# A nanobody against a HemN C-terminal domain

The surface we were covering was mostly helical, a mix of greasy and charged side chains flanked by loops from both ends of the chain. It belonged to a HemN C-terminal domain-containing protein from Chloroflexota, and our binder was a 125-residue nanobody. Every structure here was modeled, so take each effect on binding as a prediction.

The target: MNEKIGPELQLSETVILGLRLSEGIEAVEIQRRFGIDLLRQYRQQVAEAVSLGLLECAGSRIRLTRKGRLLGNEVFWRFLPE

The starting nanobody: DVQLVESGGGLVNPGGSLRLSCAASGRTDSINITGWFRQAPGKEREFVVAILISGLTLDAVSLEGRFTISRDNAKNTVYLQINSLRPEDTAVYYCASSESKDYRRFRLPSNYDYWGQGTLVTVSS

Predicted structure:
């Protein structure tokens, strides 16, 4: 089962599940776990979602706005691997 | 080939709950996405909820969290729990699965390779 889950999907899942939490996700934690600068890796996705009022950034932490929580998957699909 | 068989449909009162099952057989080890769709009379098939190979679930926003997908890997079975049923939920419900790793297309019926025959859910008015 787990052998079919590649690192791209694992990263996506971690981001999406973290966004479902009220405190969101911290880029430092992603750097620690995956060696990836979250805000650089997903720069376009984060910027677009922020411009739509779905995400907010506080320093290196990103979280859903109230609108983003209501529209969930309109944020989440952006972080899935292509 | 993968075969999908839905079960659990029936007549339910408004406000009730129902659990649908989707039993998968055949070569299921290549499946990356399993989803539920529904089709009401005279309407197009619409996305309800999906579960990815990782266990991540993604639902349709318009359904307000009333539809929950779960998976029992030991039984090769995926479930759809439907709560707070409304007359507008009356539809044929289809289980579908996909070998695609195009996870962003989880809402599109064209992204799914295998389909069940459907199970009818009727919510009395």
């Amino acid at each position: 089962m787990n052998e079919k889950i590649g690192p791209e999907l694992q990263l996506s899942e971690t981001v999406i599940l973290g966004l479902r939490l009220s405190e969101g996700i911290e880029a430092v934690e992603i750097q620690r776990r995956f060696g990836i600068d979250l805000l650089r890796q997903y720069r376009q996705q984060v910027a677009e979602a922020v411009s739509l009022g779905l995400l907010e950034c506080a320093g290196s932490r990103i979280r859903l706005t109230r609108k983003g929580r209501l529209l969930g998957n309109e944020v989440f699909w952006r972080f899935l691997p292509e | 080939d993968v075969q999908l068989v839905e079960s659990g449909g029936g007549l339910v009162n408004p406000g009730g709950s129902l659990r649908l099952s989707c039993a998968a057989s055949g070569r299921t080890d290549s499946i990356n996405i399993t989803g539920w769709f529904r089709q009401a009379p005279g309407k197009e098939r619409e996305f309800v909820v999906a579960i990815l190979i990782s266990g991540l679930t993604l639902d349709a926003v318009s359904l307000e969290g009333r539809f929950t997908i779960s998976r029992d890997n030991a039984k090769n079975t995926v479930y759809l729990q439907i709560n707070s049923l409304r007359p507008e939920d009356t539809a044929v419900y289809y289980c579908a699965s996909s070998e695609s790793k195009d996870y962003r297309r989880f809402r599109l019926p064209s992204n799914y390779d295998y389909w069940g025959q459907g199970t009818l859910v009727t919510v009395s008015s």

I number each chain sequentially, without an antibody numbering scheme. Substituted residues are the binder's, and the residues they touch are the target's. Each round was compared with the incumbent, the best design so far.

## The target's first helix and C-terminal tail

We began with S54N, in CDR2, where the serine rested against I5 and L9. The substitution was predicted to make the binder less sticky. No reliable pose emerged; perhaps a larger polar group sat poorly against those greasy neighbors.

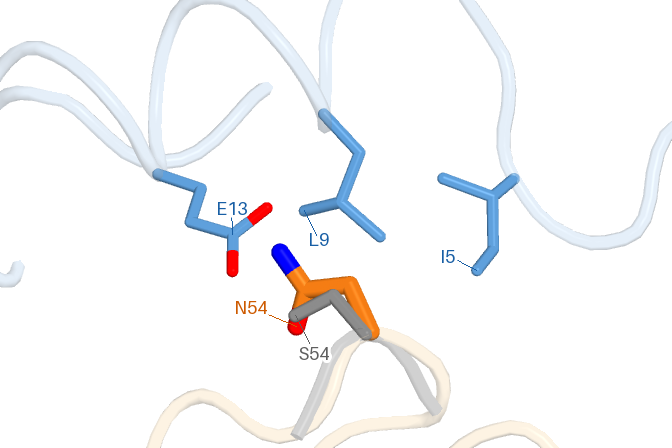
S54N beside target I5, L9 and E13, with the old side chain gray, the new one orange and target residues blue. These views use one predicted model apiece and draw its polar contacts as dashes; the description keeps to bonds found in a majority of the models.

Round two was K101V+R104D, in CDR3. K101 grazed P81 and E82, while R104 lay against W77, L80 and E82 and hydrogen-bonded to the backbone of R78 and L80. Predicted binding strength shrank sharply, with no trustworthy pose. An aspartate near E82 might be repelled, but we couldn't separate the two substitutions.

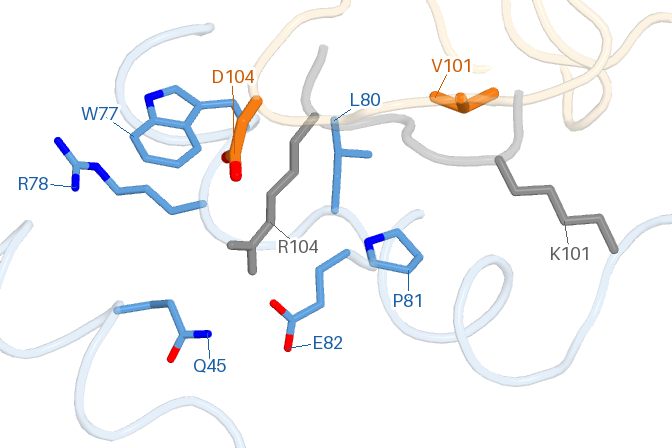
K101V+R104D, laid onto the earlier pose, near target W77, R78, L80, P81 and E82.

Then R104Y replaced that same arginine alone. The modeled interaction was greatly weakened, and the pose was uncertain. A rigid ring probably couldn't reach the backbone as a flexible chain had.

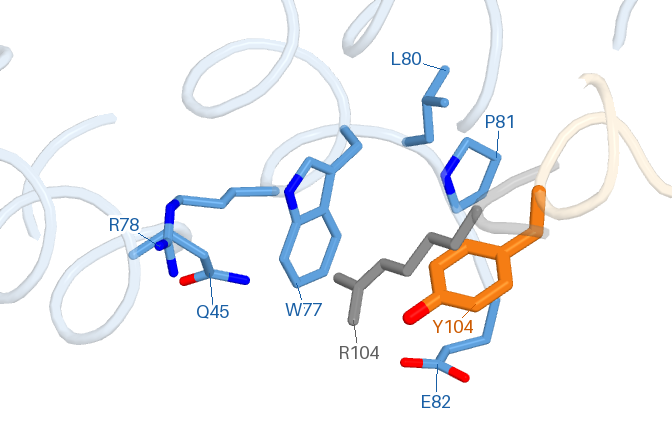
R104Y among target W77, R78, L80 and E82.

Next door, Y103R removed a tyrosine that touched L9, L80 and P81. This left the binder less sticky in the prediction, without a dependable pose. That nonpolar patch presumably preferred a ring to a charge.

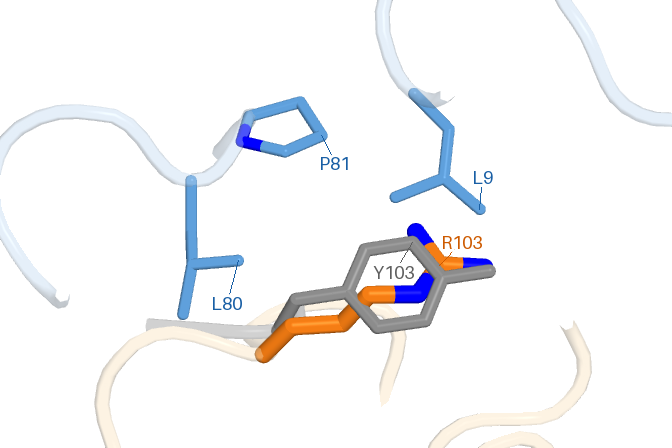
Y103R with target L9, L80 and P81.

R104Q returned to the arginine lying along the target's tail. Predicted binding strength grew, and this became the incumbent. Glutamine kept the packing and the bond to L80, though not the bond to R78. Binder Y103 gained a backbone hydrogen bond with P81, while binder L58 and D59 gave up some contact with N73. A shorter, still flexible hydrogen-bond donor may have let the backbones settle together.

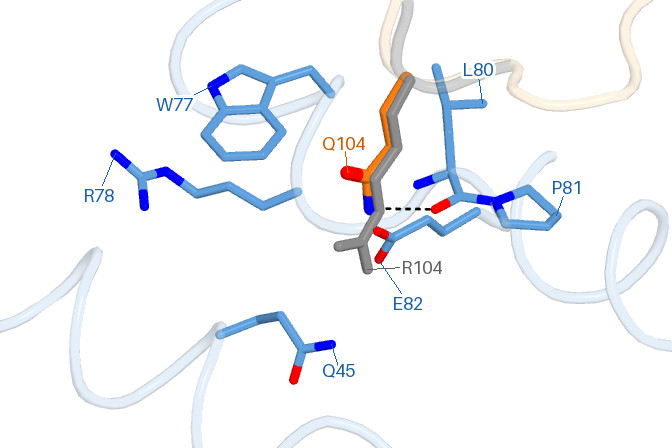
R104Q beside target W77, L80, P81 and E82.

L52A trimmed a CDR2 leucine that only brushed L9 and L80. The computed interaction was greatly weakened, and no convincing pose remained. Such light contacts don't explain that; the leucine may have supported the binder's own loops.

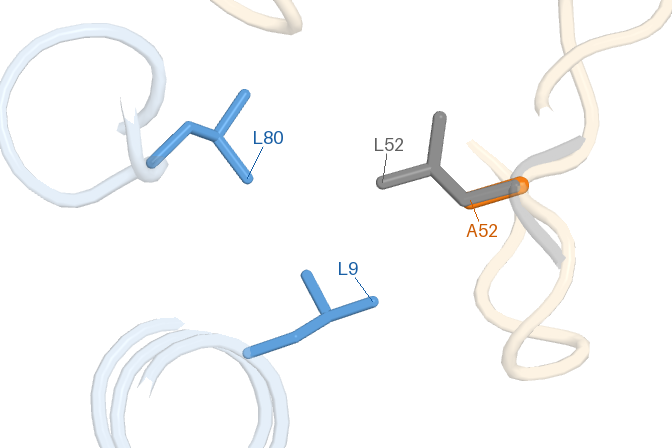
L52A, laid onto the earlier pose, near target L9 and L80.

## The target's last helix and the CDR2 tip

Round seven was F106H, where the CDR3 phenylalanine leaned on N73, W77 and L80. It made the binder much stickier in the model, and we carried it forward. Histidine traded that packing for a hydrogen bond to N73. On the binder, L58 regained N73, D102 reached E82, and Q104 formed a backbone bond with P81. A smaller, polar ring apparently suited the target's asparagine and let the loop seat better.

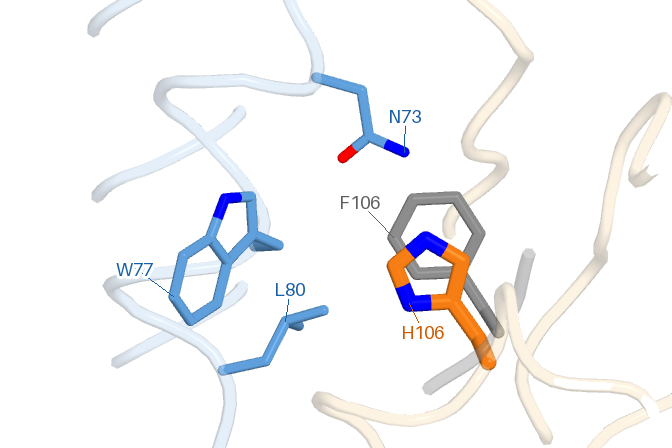
F106H with target N73, W77 and L80.

S54I revisited the serine against I5 and L9. Predicted binding strength shrank. Isoleucine kept both contacts and added Q10 and E13, so touching more wasn't enough. Possibly its bulk crowded a spot that serine fitted comfortably.

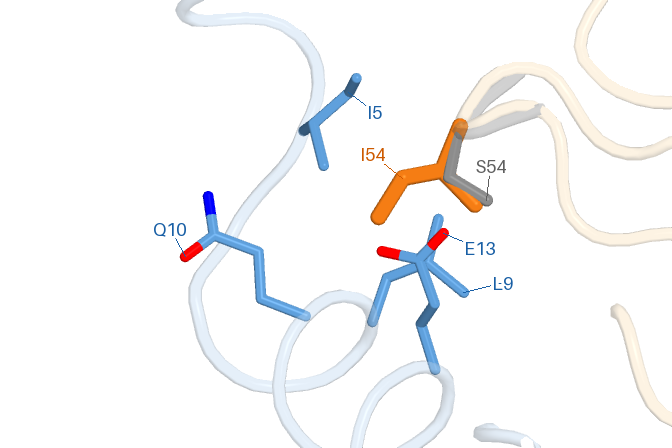
S54I against target I5, L9, Q10 and E13.

R107Y replaced a CDR3 arginine that formed a salt bridge with E74 and by now also touched W77. The modeled interaction was weakened. Tyrosine found no lasting contact, and losing the charge pair was the likely cost.

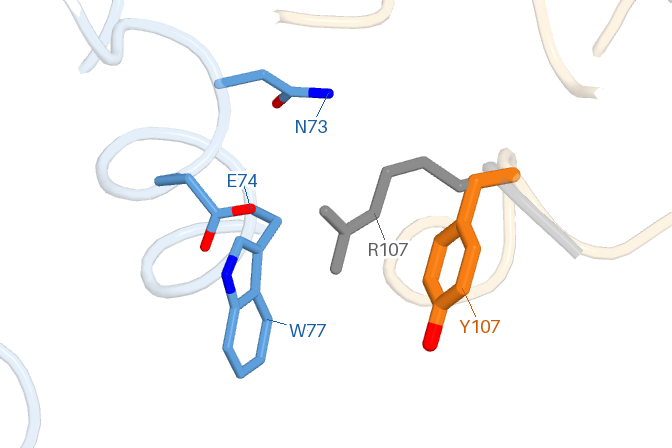
R107Y near target N73, E74 and W77.

Q104R+R107L changed both the glutamine bonded to L80 and P81 and the arginine paired with E74. The binder came out far less sticky in the prediction. R104 made a salt bridge with E82, but L107 held nothing steadily, and binder Y103 lost its backbone bond to P81. Both substitutions probably contributed, given the earlier rounds at these positions.

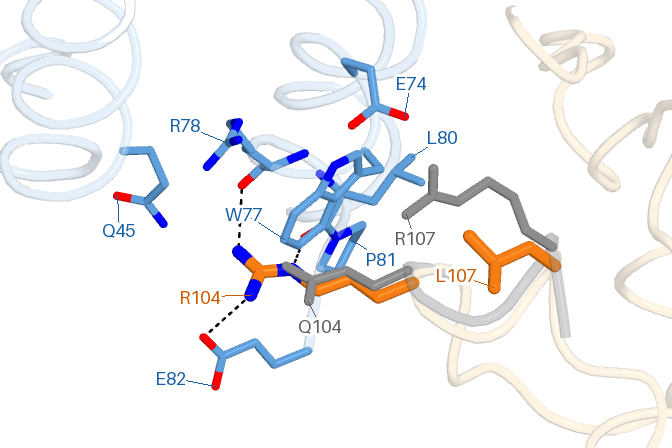
Q104R+R107L with target E74, W77, L80, P81 and E82.

With S54K, we were back at the serine beside I5 and L9. Computed binding strength fell steeply. Lysine touched I5 and E13 but left L9, and CDR3 lost its backbone bonds to P81. The long, charged chain may have shifted the whole binder.

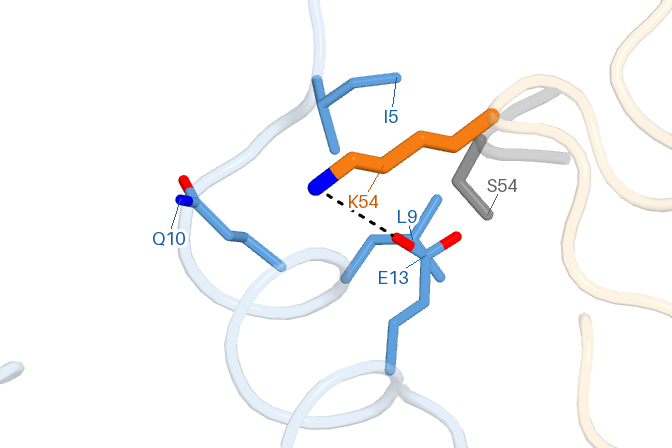
S54K beside target I5, L9, Q10 and E13.

H106L replaced the histidine bonded to N73. The predicted interaction was greatly weakened. Leucine settled on W77, as did binder F47 and L58, while binder Y103 lost its bond to P81. Extra greasy contact seemingly couldn't replace the polar link that neither leucine nor phenylalanine can make.

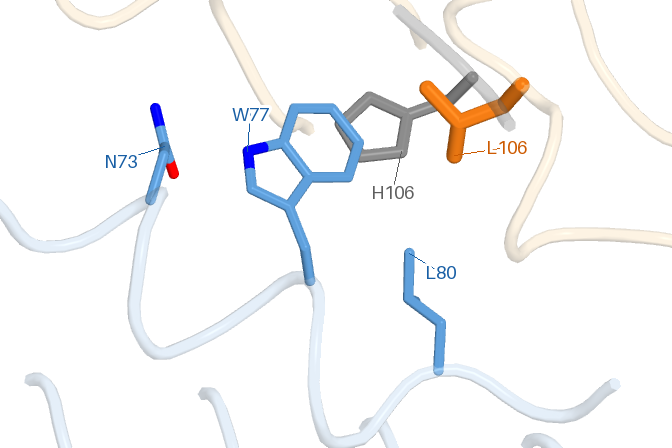
H106L with target N73, W77 and L80.

## Along CDR2 and its neighbors

Round thirteen, S54I+D102R, changed the serine on I5 and L9 together with the CDR3 aspartate touching E82. The pair made the binder stickier in the model and became the incumbent. I54 again added Q10 and E13, R102 lay against E82, and binder L58 reached L80. Because S54I alone had hurt the same incumbent, D102R appeared to make the difference. It plausibly relieved repulsion between two acids, although no salt bridge showed up.

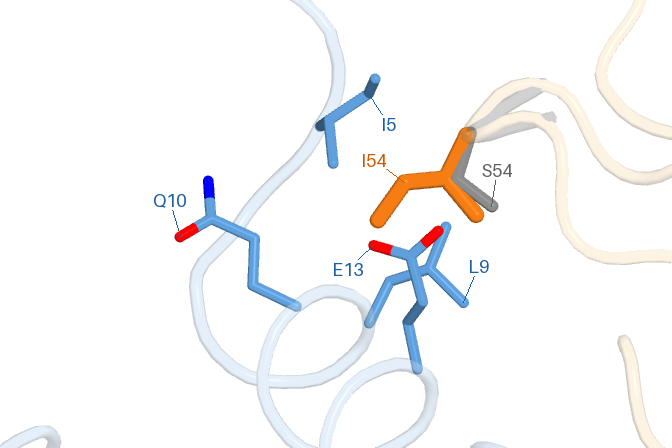
S54I near target I5, L9, Q10 and E13.

Next came I53P+L56I. I53 skimmed K4, I5 and L9, and L56 nestled against E13, I16 and L17. Predicted binding strength dropped sharply. P53 touched L9, I56 lost L17, and binder H106 lost its bond to N73. Either proline's rigidity or isoleucine's branching could have reshaped the loop.

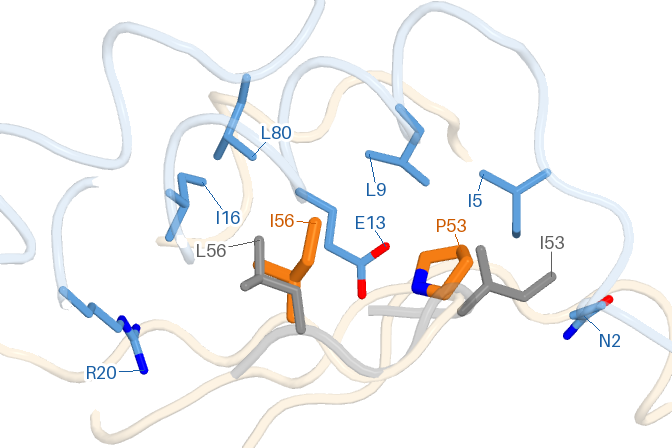
I53P+L56I near target I5, L9, E13 and I16.

L58M replaced a leucine seated on N73, F76 and L80. The modeled interaction was greatly weakened. Methionine touched the same residues, so the contacts don't explain it; leucine's branched shape may simply have fitted better.

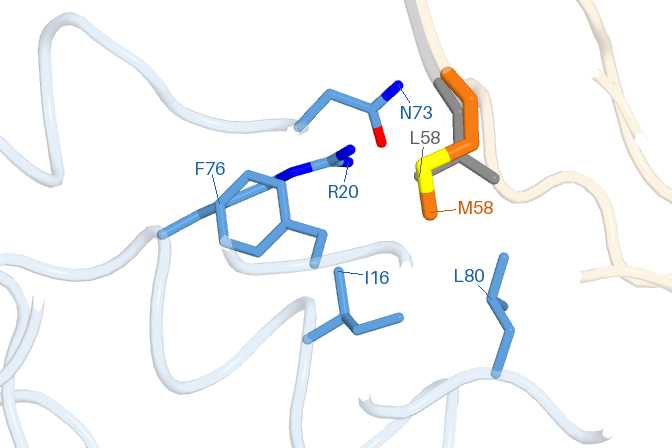
L58M with target N73, F76 and L80.

D59W changed a residue that held N73 through a backbone hydrogen bond. The binder was predicted to be less sticky. That bond survived and the big ring gained no contact, leaving the cause unclear.

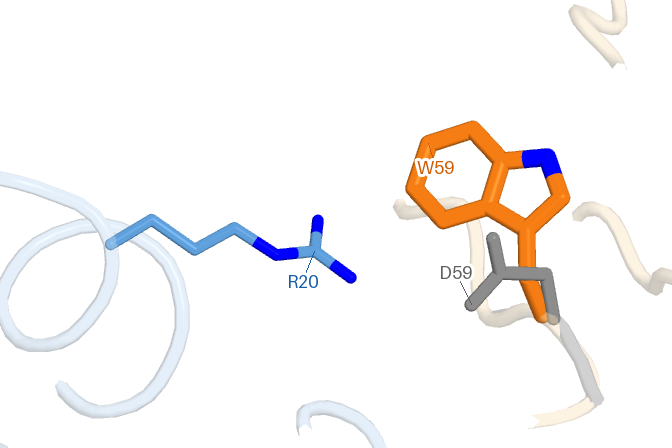
D59W with target R20.

L56D+K101R replaced the leucine on E13, I16 and L17 and the lysine that brushed K4, P81 and E82. Computed binding strength shrank greatly, with no credible pose. I suspect the acid placed by E13 and those greasy residues, but neither substitution was tried alone.

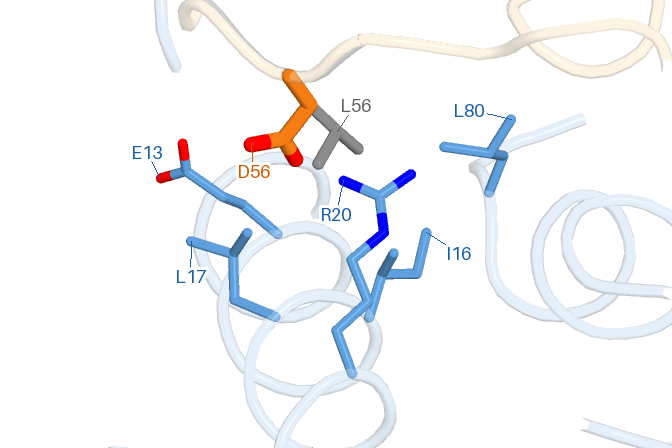
L56D, laid onto the earlier pose, by target E13, I16 and L17.

T57Q+L58Q changed the threonine whose backbone bonded to R20 and the leucine on N73, F76 and L80. The predicted interaction was greatly weakened. Q57 merely grazed R20 and N73, and Q58 kept only L80. The lost bond and the lost nonpolar packing could each have mattered.

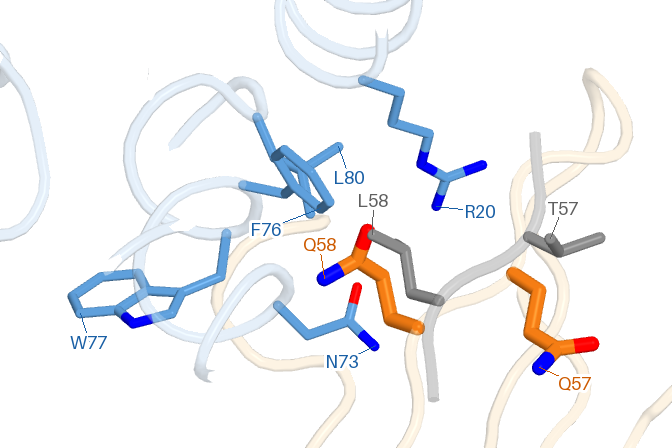
T57Q+L58Q with target R20, N73, F76 and L80.

## The whole interface

The best design came from round thirteen and carried S54I+D102R+R104Q+F106H. It was predicted to bind far better than the start, with a confidently modeled interface.

Its sequence: DVQLVESGGGLVNPGGSLRLSCAASGRTDSINITGWFRQAPGKEREFVVAILIIGLTLDAVSLEGRFTISRDNAKNTVYLQINSLRPEDTAVYYCASSESKRYQRHRLPSNYDYWGQGTLVTVSS

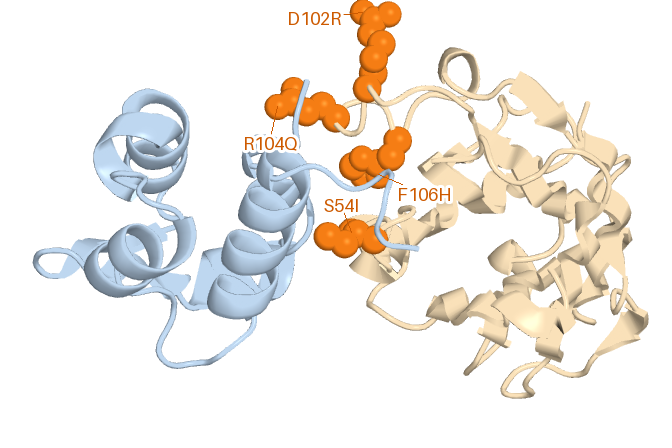
The whole final complex, with the target pale blue, the binder pale orange and side chains that differ from the start as orange spheres.

So what did this target want? In CDR3, the predictions favored tyrosine at 103 on the target's nonpolar patch, glutamine at 104 along its tail, histidine at 106 bonded to its N73, and arginine at 107 paired with its E74. At 102, facing its E82, they preferred arginine to aspartate, at least alongside binder I54.

In CDR2, they favored leucines at 52 and 58, and probably 56, with the backbones of 57 and 59 bonded to target R20 and N73. At 54, serine beat every lone replacement tried, and isoleucine was carried forward only with D102R.

The predictions argued against charge on the greasy patches, acids facing the target's glutamates, tyrosine at 104, tryptophan at 59, and trading the polar links at 106 and 107 for nonpolar bulk.